The starting design is an antibody Fv modelled against the β-strands and adjoining loops of a DUF1249 domain-containing protein from Betaproteobacteria.

Target sequence: MNPNLFHRLYQRLSDLVPDLANVTLGSTFFAPPRIAGDMSIYCSVSSVQDGVIELEMAHDQVVKGEEQPAPWMVFRVDVVNQQAELLAVQDEWRYEVVYSEDNRANPRRIPMNLFAVNWLTIMLNLHSVFQPVAAPALTLA

Starting design: VH: QITLKESGPTLVKPTQTLTLTCTVSGFSLRIYAVHWIRQPPGKALEWLGVIRFSGKTIYNAAFMSRLTITKDNSKNQVVLTMNNMDPVDTATYYCARSSTSSNLLIYWGQGTLVTVSS VL: DIQMTQSPSSLSASVGDRVTITCKASQDIDNKLAWYQQKPGKAPKLLIYDASGRVTGVPDRFSGSGYGTDFTFTISSLQPEDIATYFCQQYDSSTVTFGQGTKLEIK

Predicted starting complex, target first:
Amino acid sequence: MNPNLFHRLYQRLSDLVPDLANVTLGSTFFAPPRIAGDMSIYCSVSSVQDGVIELEMAHDQVVKGEEQPAPWMVFRVDVVNQQAELLAVQDEWRYEVVYSEDNRANPRRIPMNLFAVNWLTIMLNLHSVFQPVAAPALTLA
Amino acid sequence: QITLKESGPTLVKPTQTLTLTCTVSGFSLRIYAVHWIRQPPGKALEWLGVIRFSGKTIYNAAFMSRLTITKDNSKNQVVLTMNNMDPVDTATYYCARSSTSSNLLIYWGQGTLVTVSS
Amino acid sequence: DIQMTQSPSSLSASVGDRVTITCKASQDIDNKLAWYQQKPGKAPKLLIYDASGRVTGVPDRFSGSGYGTDFTFTISSLQPEDIATYFCQQYDSSTVTFGQGTKLEIK
Repeated sequence: MNPNLFHRLYQRLSDLVPDLANVTLGSTFFAPPRIAGDMSIYCSVSSVQDGVIELEMAHDQVVKGEEQPAPWMVFRVDVVNQQAELLAVQDEWRYEVVYSEDNRANPRRIPMNLFAVNWLTIMLNLHSVFQPVAAPALTLA
Repeated sequence: QITLKESGPTLVKPTQTLTLTCTVSGFSLRIYAVHWIRQPPGKALEWLGVIRFSGKTIYNAAFMSRLTITKDNSKNQVVLTMNNMDPVDTATYYCARSSTSSNLLIYWGQGTLVTVSS
Repeated sequence: DIQMTQSPSSLSASVGDRVTITCKASQDIDNKLAWYQQKPGKAPKLLIYDASGRVTGVPDRFSGSGYGTDFTFTISSLQPEDIATYFCQQYDSSTVTFGQGTKLEIK
């Protein structure tokens, strides 16, 4: 594998999320599909600390409460070093987290991040660039 | 879209055990921590504790002798159990989600008022 | 536990006034300090994180500053809809603690 795997992941996220380096906590984005009838994907910023961003990404659930067969993912993005890492993935069949409570890496860390790069590449091909939501849908009173 | 909703009894008698359920949507309990917080009427927020993705719990020392937080990842439910309720435990109880890396409480449920009286 | 001392406990001000609320931590918490707005009957709403970061959608009149133990929350020009109780929260440790709150009223 190219030693720049985590930089490649950052580049994919940066290509998908406009102005990634300057997002704020509670920002939400969506990307409509290029093909009519496919599902949108959404992204939200759930943490911003010292140049490190946490992003959640999943398909928009618009069908009558039924879960769609697509991964739900969490990314850590280090803006300063231009690196990103998949922290967790869940879909209908599995869930995996990269780090234990002791901060020990899962042996599957590299394969999981390879999957994330490939998945984001597919998302870039199938979807428009993310657009900001006009009002923060994830901010609660 | 991320939501949390508290449910359970609104009235509890002194000495009884309170059980509240937080039902979550839009995120996985296998990834995120959920906290319980309460607020007596007209008073400050009191953090009760957290259950983390692994099932590890951390409790406020003032409550830990009578407090248990559990979860069912597949049902998207986090359960608060508080023994030996007293009228001073009358409060609005909230559940809230933090990020994977900090205890910043970003998403809150609407809260449920629990009254403890005879 | 990290104790959070918030002042004042209540405050009355006019529309357009600059309002300042402070929080003091019992130990160094770097910038791990948040500010919440809570209206009667509602859950707290996060306004400020990491002492000075504004949550998306929060008006520019709300700001925060501080590092270490002393933190300040400011409303630059008070509006009628800003009537609420304001709380600080530390999140530097494995536990969470809140300030006791500041009840803000408009004259």

Binder residues carry H: for the heavy chain or L: for the light chain, and residues without a prefix belong to the target. Numbering runs sequentially along each chain and follows no antibody scheme.

CDR-H1 lies against the target's Trp72, Val74 and Ala88, while CDR-H2 gathers around Glu101. CDR-H3 meets two more acidic residues, with a hydrogen bond to Glu54 and a salt bridge from H:Arg97 to Glu56. The light chain covers the stretches from Thr24 to Ser27 and from Val48 to Asp50.

All structures and effects described here are model predictions, untested by experiment. Each variant is compared with the parent sequence, meaning the best design up to that point.

The first variant combines H:Phe27Gly in CDR-H1 with L:Arg54Tyr in CDR-L2. The original residues only graze the target, at Trp72 and Thr24 respectively. Computed binding goes down, and no reliable pose emerges. Glycine may loosen a loop that the phenylalanine supports, but the effects of the two mutations cannot be separated.

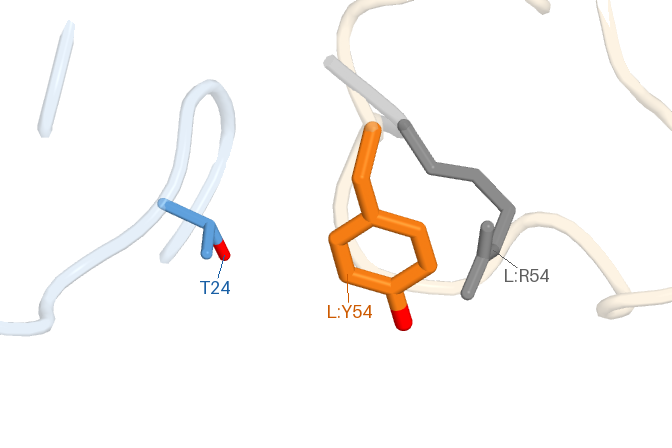
L:Arg54Tyr beside target Thr24, with the old side chain in gray, the new one in orange and the target in blue. In every panel, a dashed line is a polar contact in that particular model; some don't hold up in repeat predictions, and the text doesn't count them.

L:Val55Asp puts a carboxylate in CDR-L2 where valine rests against Leu25. This variant ranks worse and cannot be placed on the target with confidence. A charged group is probably a poor partner for leucine, which offers nothing to replace the water it displaces.

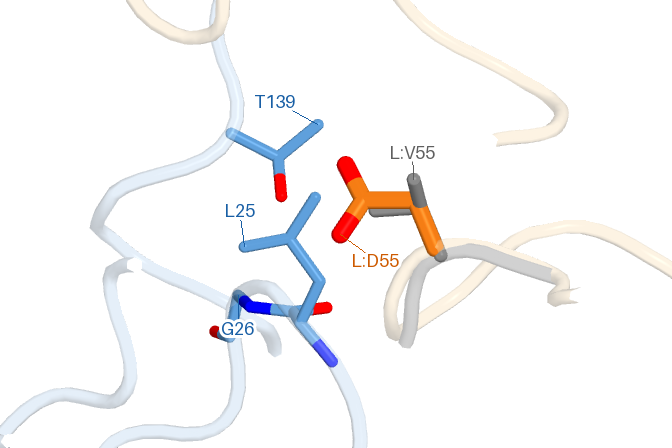
L:Val55Asp overlaid on the parent's pose, with target Leu25, Gly26 and Thr139.

In CDR-H1, H:Ser28Asp replaces a serine that hydrogen-bonds to Gln90. The mutation is computed to be unfavorable, leaving the binding geometry uncertain. Serine can both donate and accept a hydrogen bond, so the site may prefer that small, neutral hydroxyl to a charged acceptor.

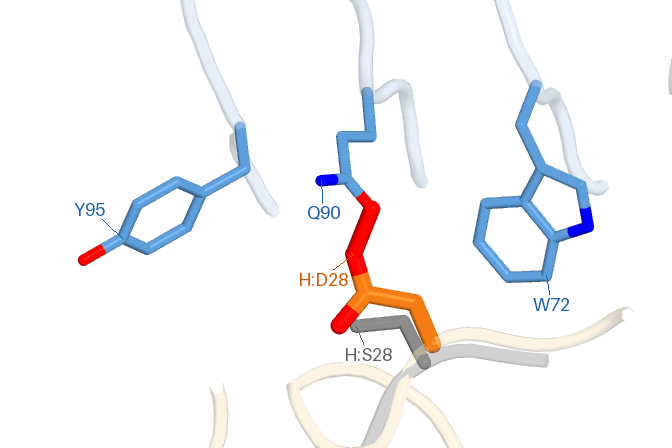
H:Ser28Asp with target Trp72, Gln90 and Tyr95.

H:Phe53Glu exchanges a CDR-H2 ring that lies against Val97, Ser100 and Glu101 for an acid. The modelled interaction gets weaker, with no dependable structure to inspect. Likely costs are the loss of nonpolar cover for Val97 and repulsion from Glu101.

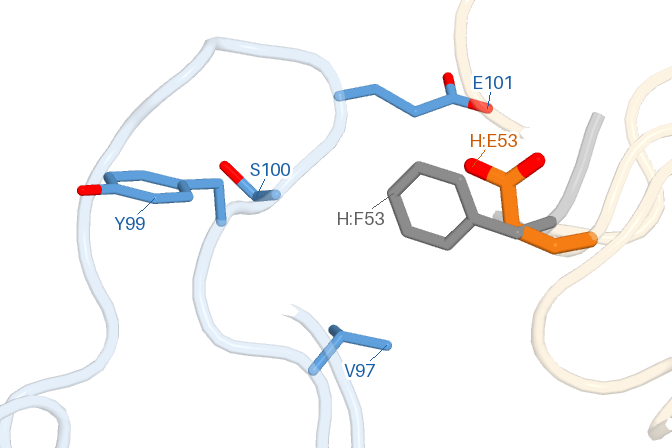
H:Phe53Glu with target Val97, Tyr99, Ser100 and Glu101.

H:Tyr32Asn shortens a CDR-H1 residue that hydrogen-bonds to Glu56 and presses against Glu56, Trp72 and Val74. The change is predicted to be damaging, and the new contacts are unresolved. Asparagine can still form hydrogen bonds, but it probably lacks the reach and nonpolar surface this patch calls for.

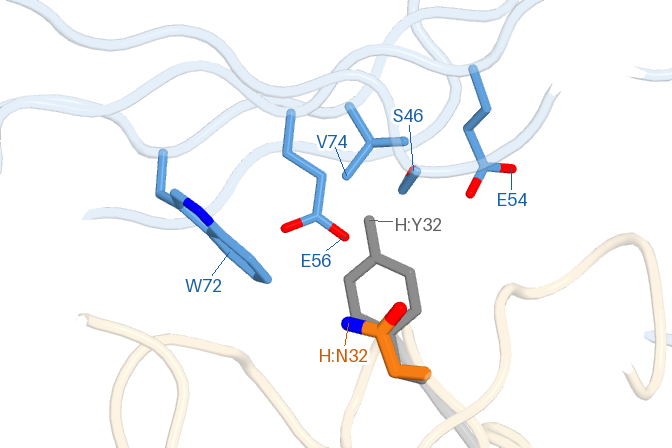
H:Tyr32Asn with target Glu54, Glu56, Trp72 and Val74.

The same tyrosine changes in a variant pairing H:Tyr32Lys with L:Thr56His. The CDR-L2 threonine sits in a web of hydrogen bonds to Thr24, Ser27 and the backbone of Leu25. Together the mutations rank worse and yield no convincing pose. Lysine may bring charge too near Trp72 and Val74, or histidine may disrupt the threonine's network; either could account for the result.

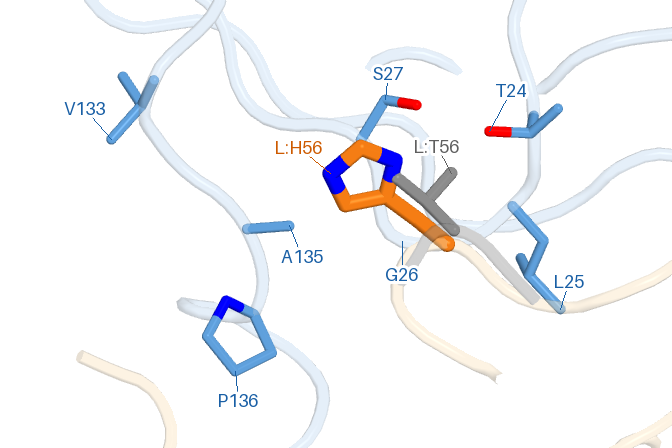
L:Thr56His with target Thr24, Leu25, Gly26 and Ser27.

Another pair, H:Ser54Ile and L:Asn31Asp, alters a CDR-H2 serine hydrogen-bonded to Glu101 and a CDR-L1 asparagine that just brushes target Asp50. Computed binding drops, and the complex is too uncertain to read. Isoleucine has no hydroxyl to offer Glu101, and the new aspartate would face a like charge, so both are plausible contributors.

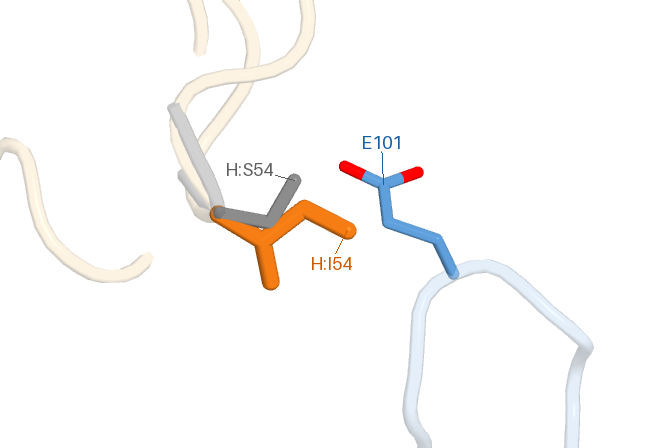
H:Ser54Ile overlaid on the parent's pose, next to target Glu101.

H:Ser54His changes that serine alone, giving Glu101 a larger polar neighbor. It is computed to be unfavorable, again without a trustworthy pose. Histidine can donate a hydrogen bond, which suggests that size and geometry matter here as well as polarity.

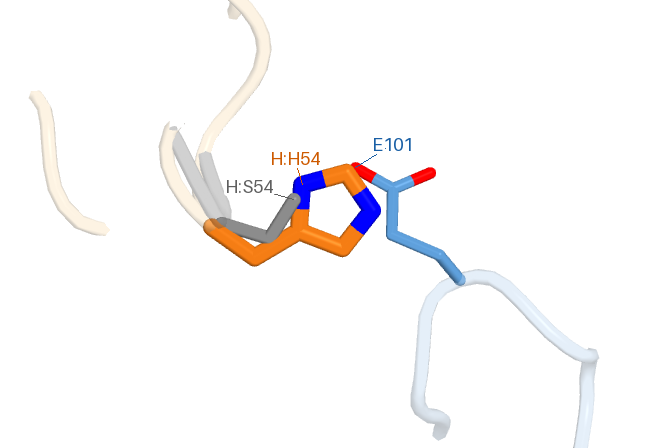
H:Ser54His overlaid on the parent's pose, next to target Glu101.

H:Ile31Leu moves the branch point of a CDR-H1 side chain nestled against Trp72 and Ala88. The modelled interaction weakens, and the binder's placement becomes unclear. Since the two residues are similarly hydrophobic, shape may be the issue, though no contacts are available to confirm it.

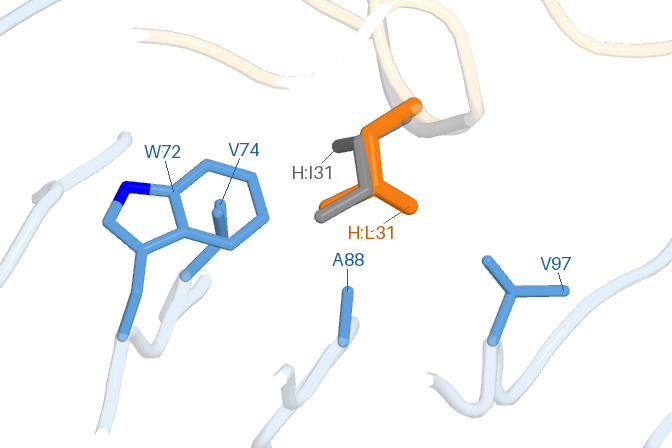
H:Ile31Leu with target Trp72, Val74, Ala88 and Val97.

H:Tyr32Met puts a flexible, nonpolar chain in place of the ring that contacts Glu56, Trp72 and Val74. Computed binding goes up, and the mutation joins the parent sequence. Methionine keeps the packing against Glu56 and Trp72 but gives up the hydrogen bond. In CDR-H3, H:Ser99 now touches Ser46, and H:Ser101 hydrogen-bonds to Ser47 and Glu54. A slimmer side chain may let that loop settle closer while supplying an uncharged, greasy surface that neither asparagine nor lysine matches.

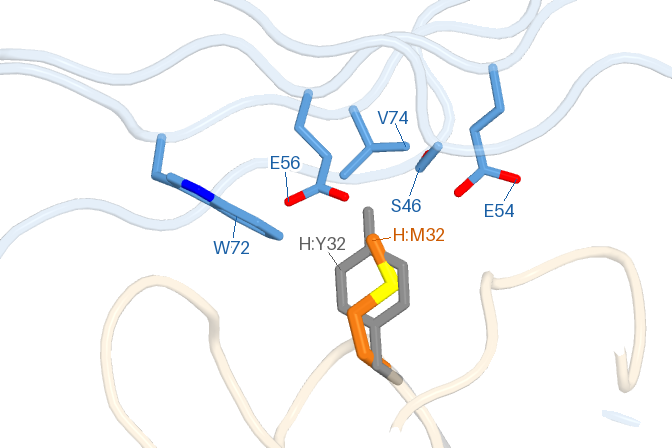
H:Tyr32Met with target Ser46, Glu54, Glu56, Trp72 and Val74.

H:Ser101Asn enlarges the CDR-H3 serine that now bonds to Ser47 and Glu54. The mutation is predicted to be tolerated, ranking about level with the parent sequence, and is not carried forward. Asparagine retains only the Ser47 bond. Elsewhere H:Lys56 gains contact with Glu101, while H:Ile31 loses Trp72 and L:Val55 loses Leu138. These shifts do not clearly explain the even result.

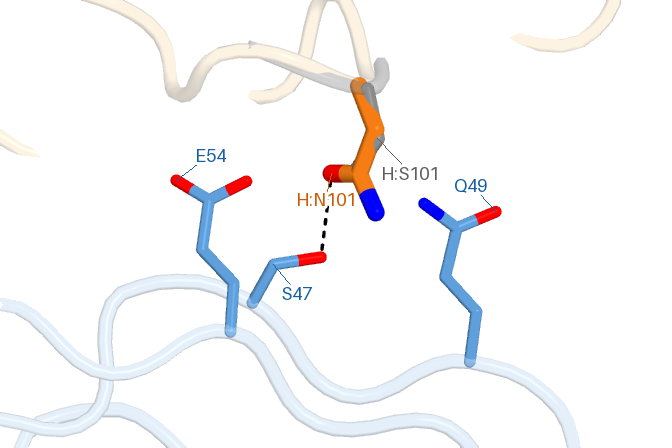
H:Ser101Asn with target Ser47, Gln49 and Glu54.

Next door, H:Thr100Tyr replaces a threonine that lies against Glu54 and hydrogen-bonds to it through both backbone and side chain. The modelled interaction gets much stronger, making this the new parent sequence. Tyrosine keeps the backbone bond and the packing at Glu54, and extends to Val74, Leu87 and Ala88. H:Ile31 also picks up Val89 and Tyr95, although H:Ser101 loses its Ser47 bond and H:Ile106 its contact with Leu25. The gain probably comes from covering a hydrophobic patch beyond threonine's reach.

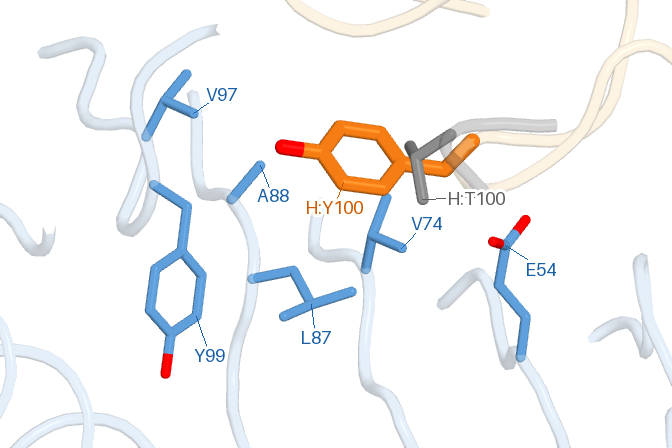
H:Thr100Tyr with target Glu54, Val74, Leu87 and Ala88.

H:Tyr107Ala and L:Asn31Lys arrive together, trimming a CDR-H3 ring that leans on Leu138 and replacing the asparagine at the edge of target Asp50. The pair is predicted to be advantageous, and both enter the parent sequence. The lysine forms a salt bridge with Asp50, while the alanine only skims Leu140. H:Phe27 gains packing against Glu56, Ala58 and Val74, as contacts lapse between H:Ile31 and Tyr95, H:Phe53 and Ser100, and H:Tyr100 and Glu54. Charge pairing is an appealing explanation, but removing the ring might also help the heavy chain settle, and neither mutation is tested alone.

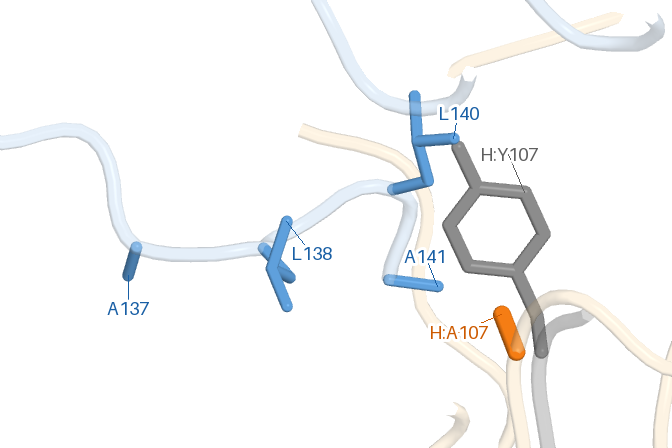
H:Tyr107Ala with target Ala137, Leu138, Leu140 and Ala141.

L:Asp50Asn neutralizes a CDR-L2 aspartate that hydrogen-bonds to Gln49 and sits close to the target's own Asp50. Computed binding falls sharply. The asparagine touches Gln49 without the hydrogen bond, and the pose shifts: H:Phe27 loses Val74, H:Ile31 loses Ala88, and H:Ser99 no longer bonds to Glu54. The aspartate may help set the binder's orientation, a role that would outweigh any repulsion between the two acids.

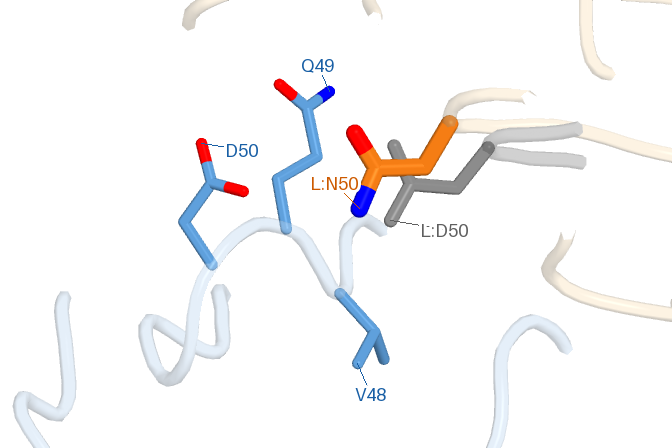
L:Asp50Asn with target Val48, Gln49 and Asp50.

H:Phe53Asp places a short acid where the CDR-H2 ring rests on Val97 and Glu101. The variant ranks worse than the parent sequence. Aspartate hardly reaches Val97, and H:Phe27 comes away from Glu56, Ala58 and Val74, although H:Met32 gains contact with Glu56 and L:Thr56 with Gly26. As with glutamate here, the likely problem is trading nonpolar packing for a negative charge near Glu101.

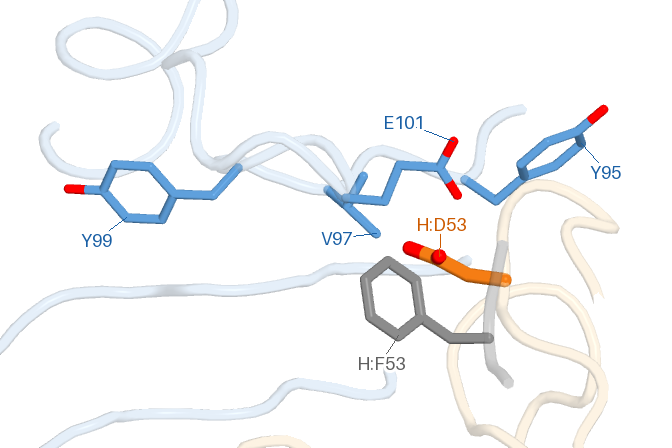
H:Phe53Asp with target Tyr95, Val97, Tyr99 and Glu101.

The best design of the series carries H:Tyr32Met, H:Thr100Tyr, H:Tyr107Ala and L:Asn31Lys. Its computed binding ranks far above that of the start, and its interface is predicted with confidence.

Final design: VH: QITLKESGPTLVKPTQTLTLTCTVSGFSLRIMAVHWIRQPPGKALEWLGVIRFSGKTIYNAAFMSRLTITKDNSKNQVVLTMNNMDPVDTATYYCARSSYSSNLLIAWGQGTLVTVSS VL: DIQMTQSPSSLSASVGDRVTITCKASQDIDKKLAWYQQKPGKAPKLLIYDASGRVTGVPDRFSGSGYGTDFTFTISSLQPEDIATYFCQQYDSSTVTFGQGTKLEIK

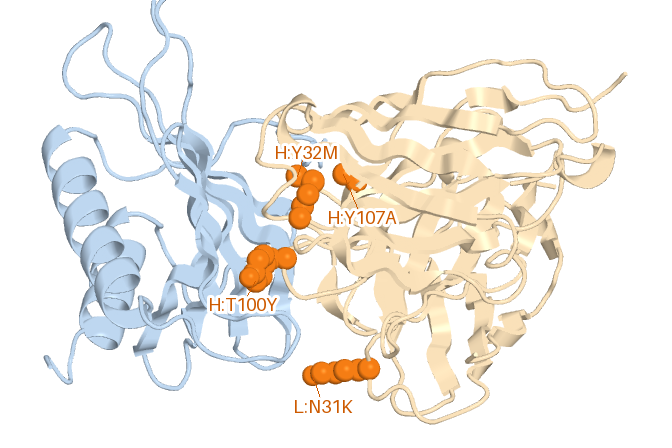
The whole final complex, with the target in pale blue, the binder in pale orange and the side chains that differ from the start as orange spheres.

Against this target, the predictions favor well-fitted nonpolar cover for the strand surface formed by Trp72, Val74, Leu87 and Ala88. H:Phe27, H:Ile31 and H:Tyr100 supply it, with the tyrosine giving the largest single computed gain. Nearby, methionine is the preferred residue among those tried at H:32, perhaps partly for the room it leaves its neighbors. The models also favor keeping aromatic H:Phe53 against Val97 and nonpolar L:Val55 against Leu25.

Around that surface, the favored design meets the target's acids with positive charges and hydrogen bonds: H:Arg97 at Glu56, H:Arg52 and a small H:Ser54 at Glu101, and H:Ser99 and H:Ser101 at Glu54. L:Lys31 pairs with Asp50, though its benefit is seen only alongside H:Ala107. Small hydroxyl side chains serve at H:Ser28, facing Gln90, and at L:Thr56, along Thr24 to Ser27.

The predictions argue against acids at H:28, H:53 and L:55, a bulky residue at H:54, a short polar one at H:32, and even leucine at H:31. They strongly favor retaining L:Asp50 and its hydrogen bond to Gln49, despite the like charge beside it.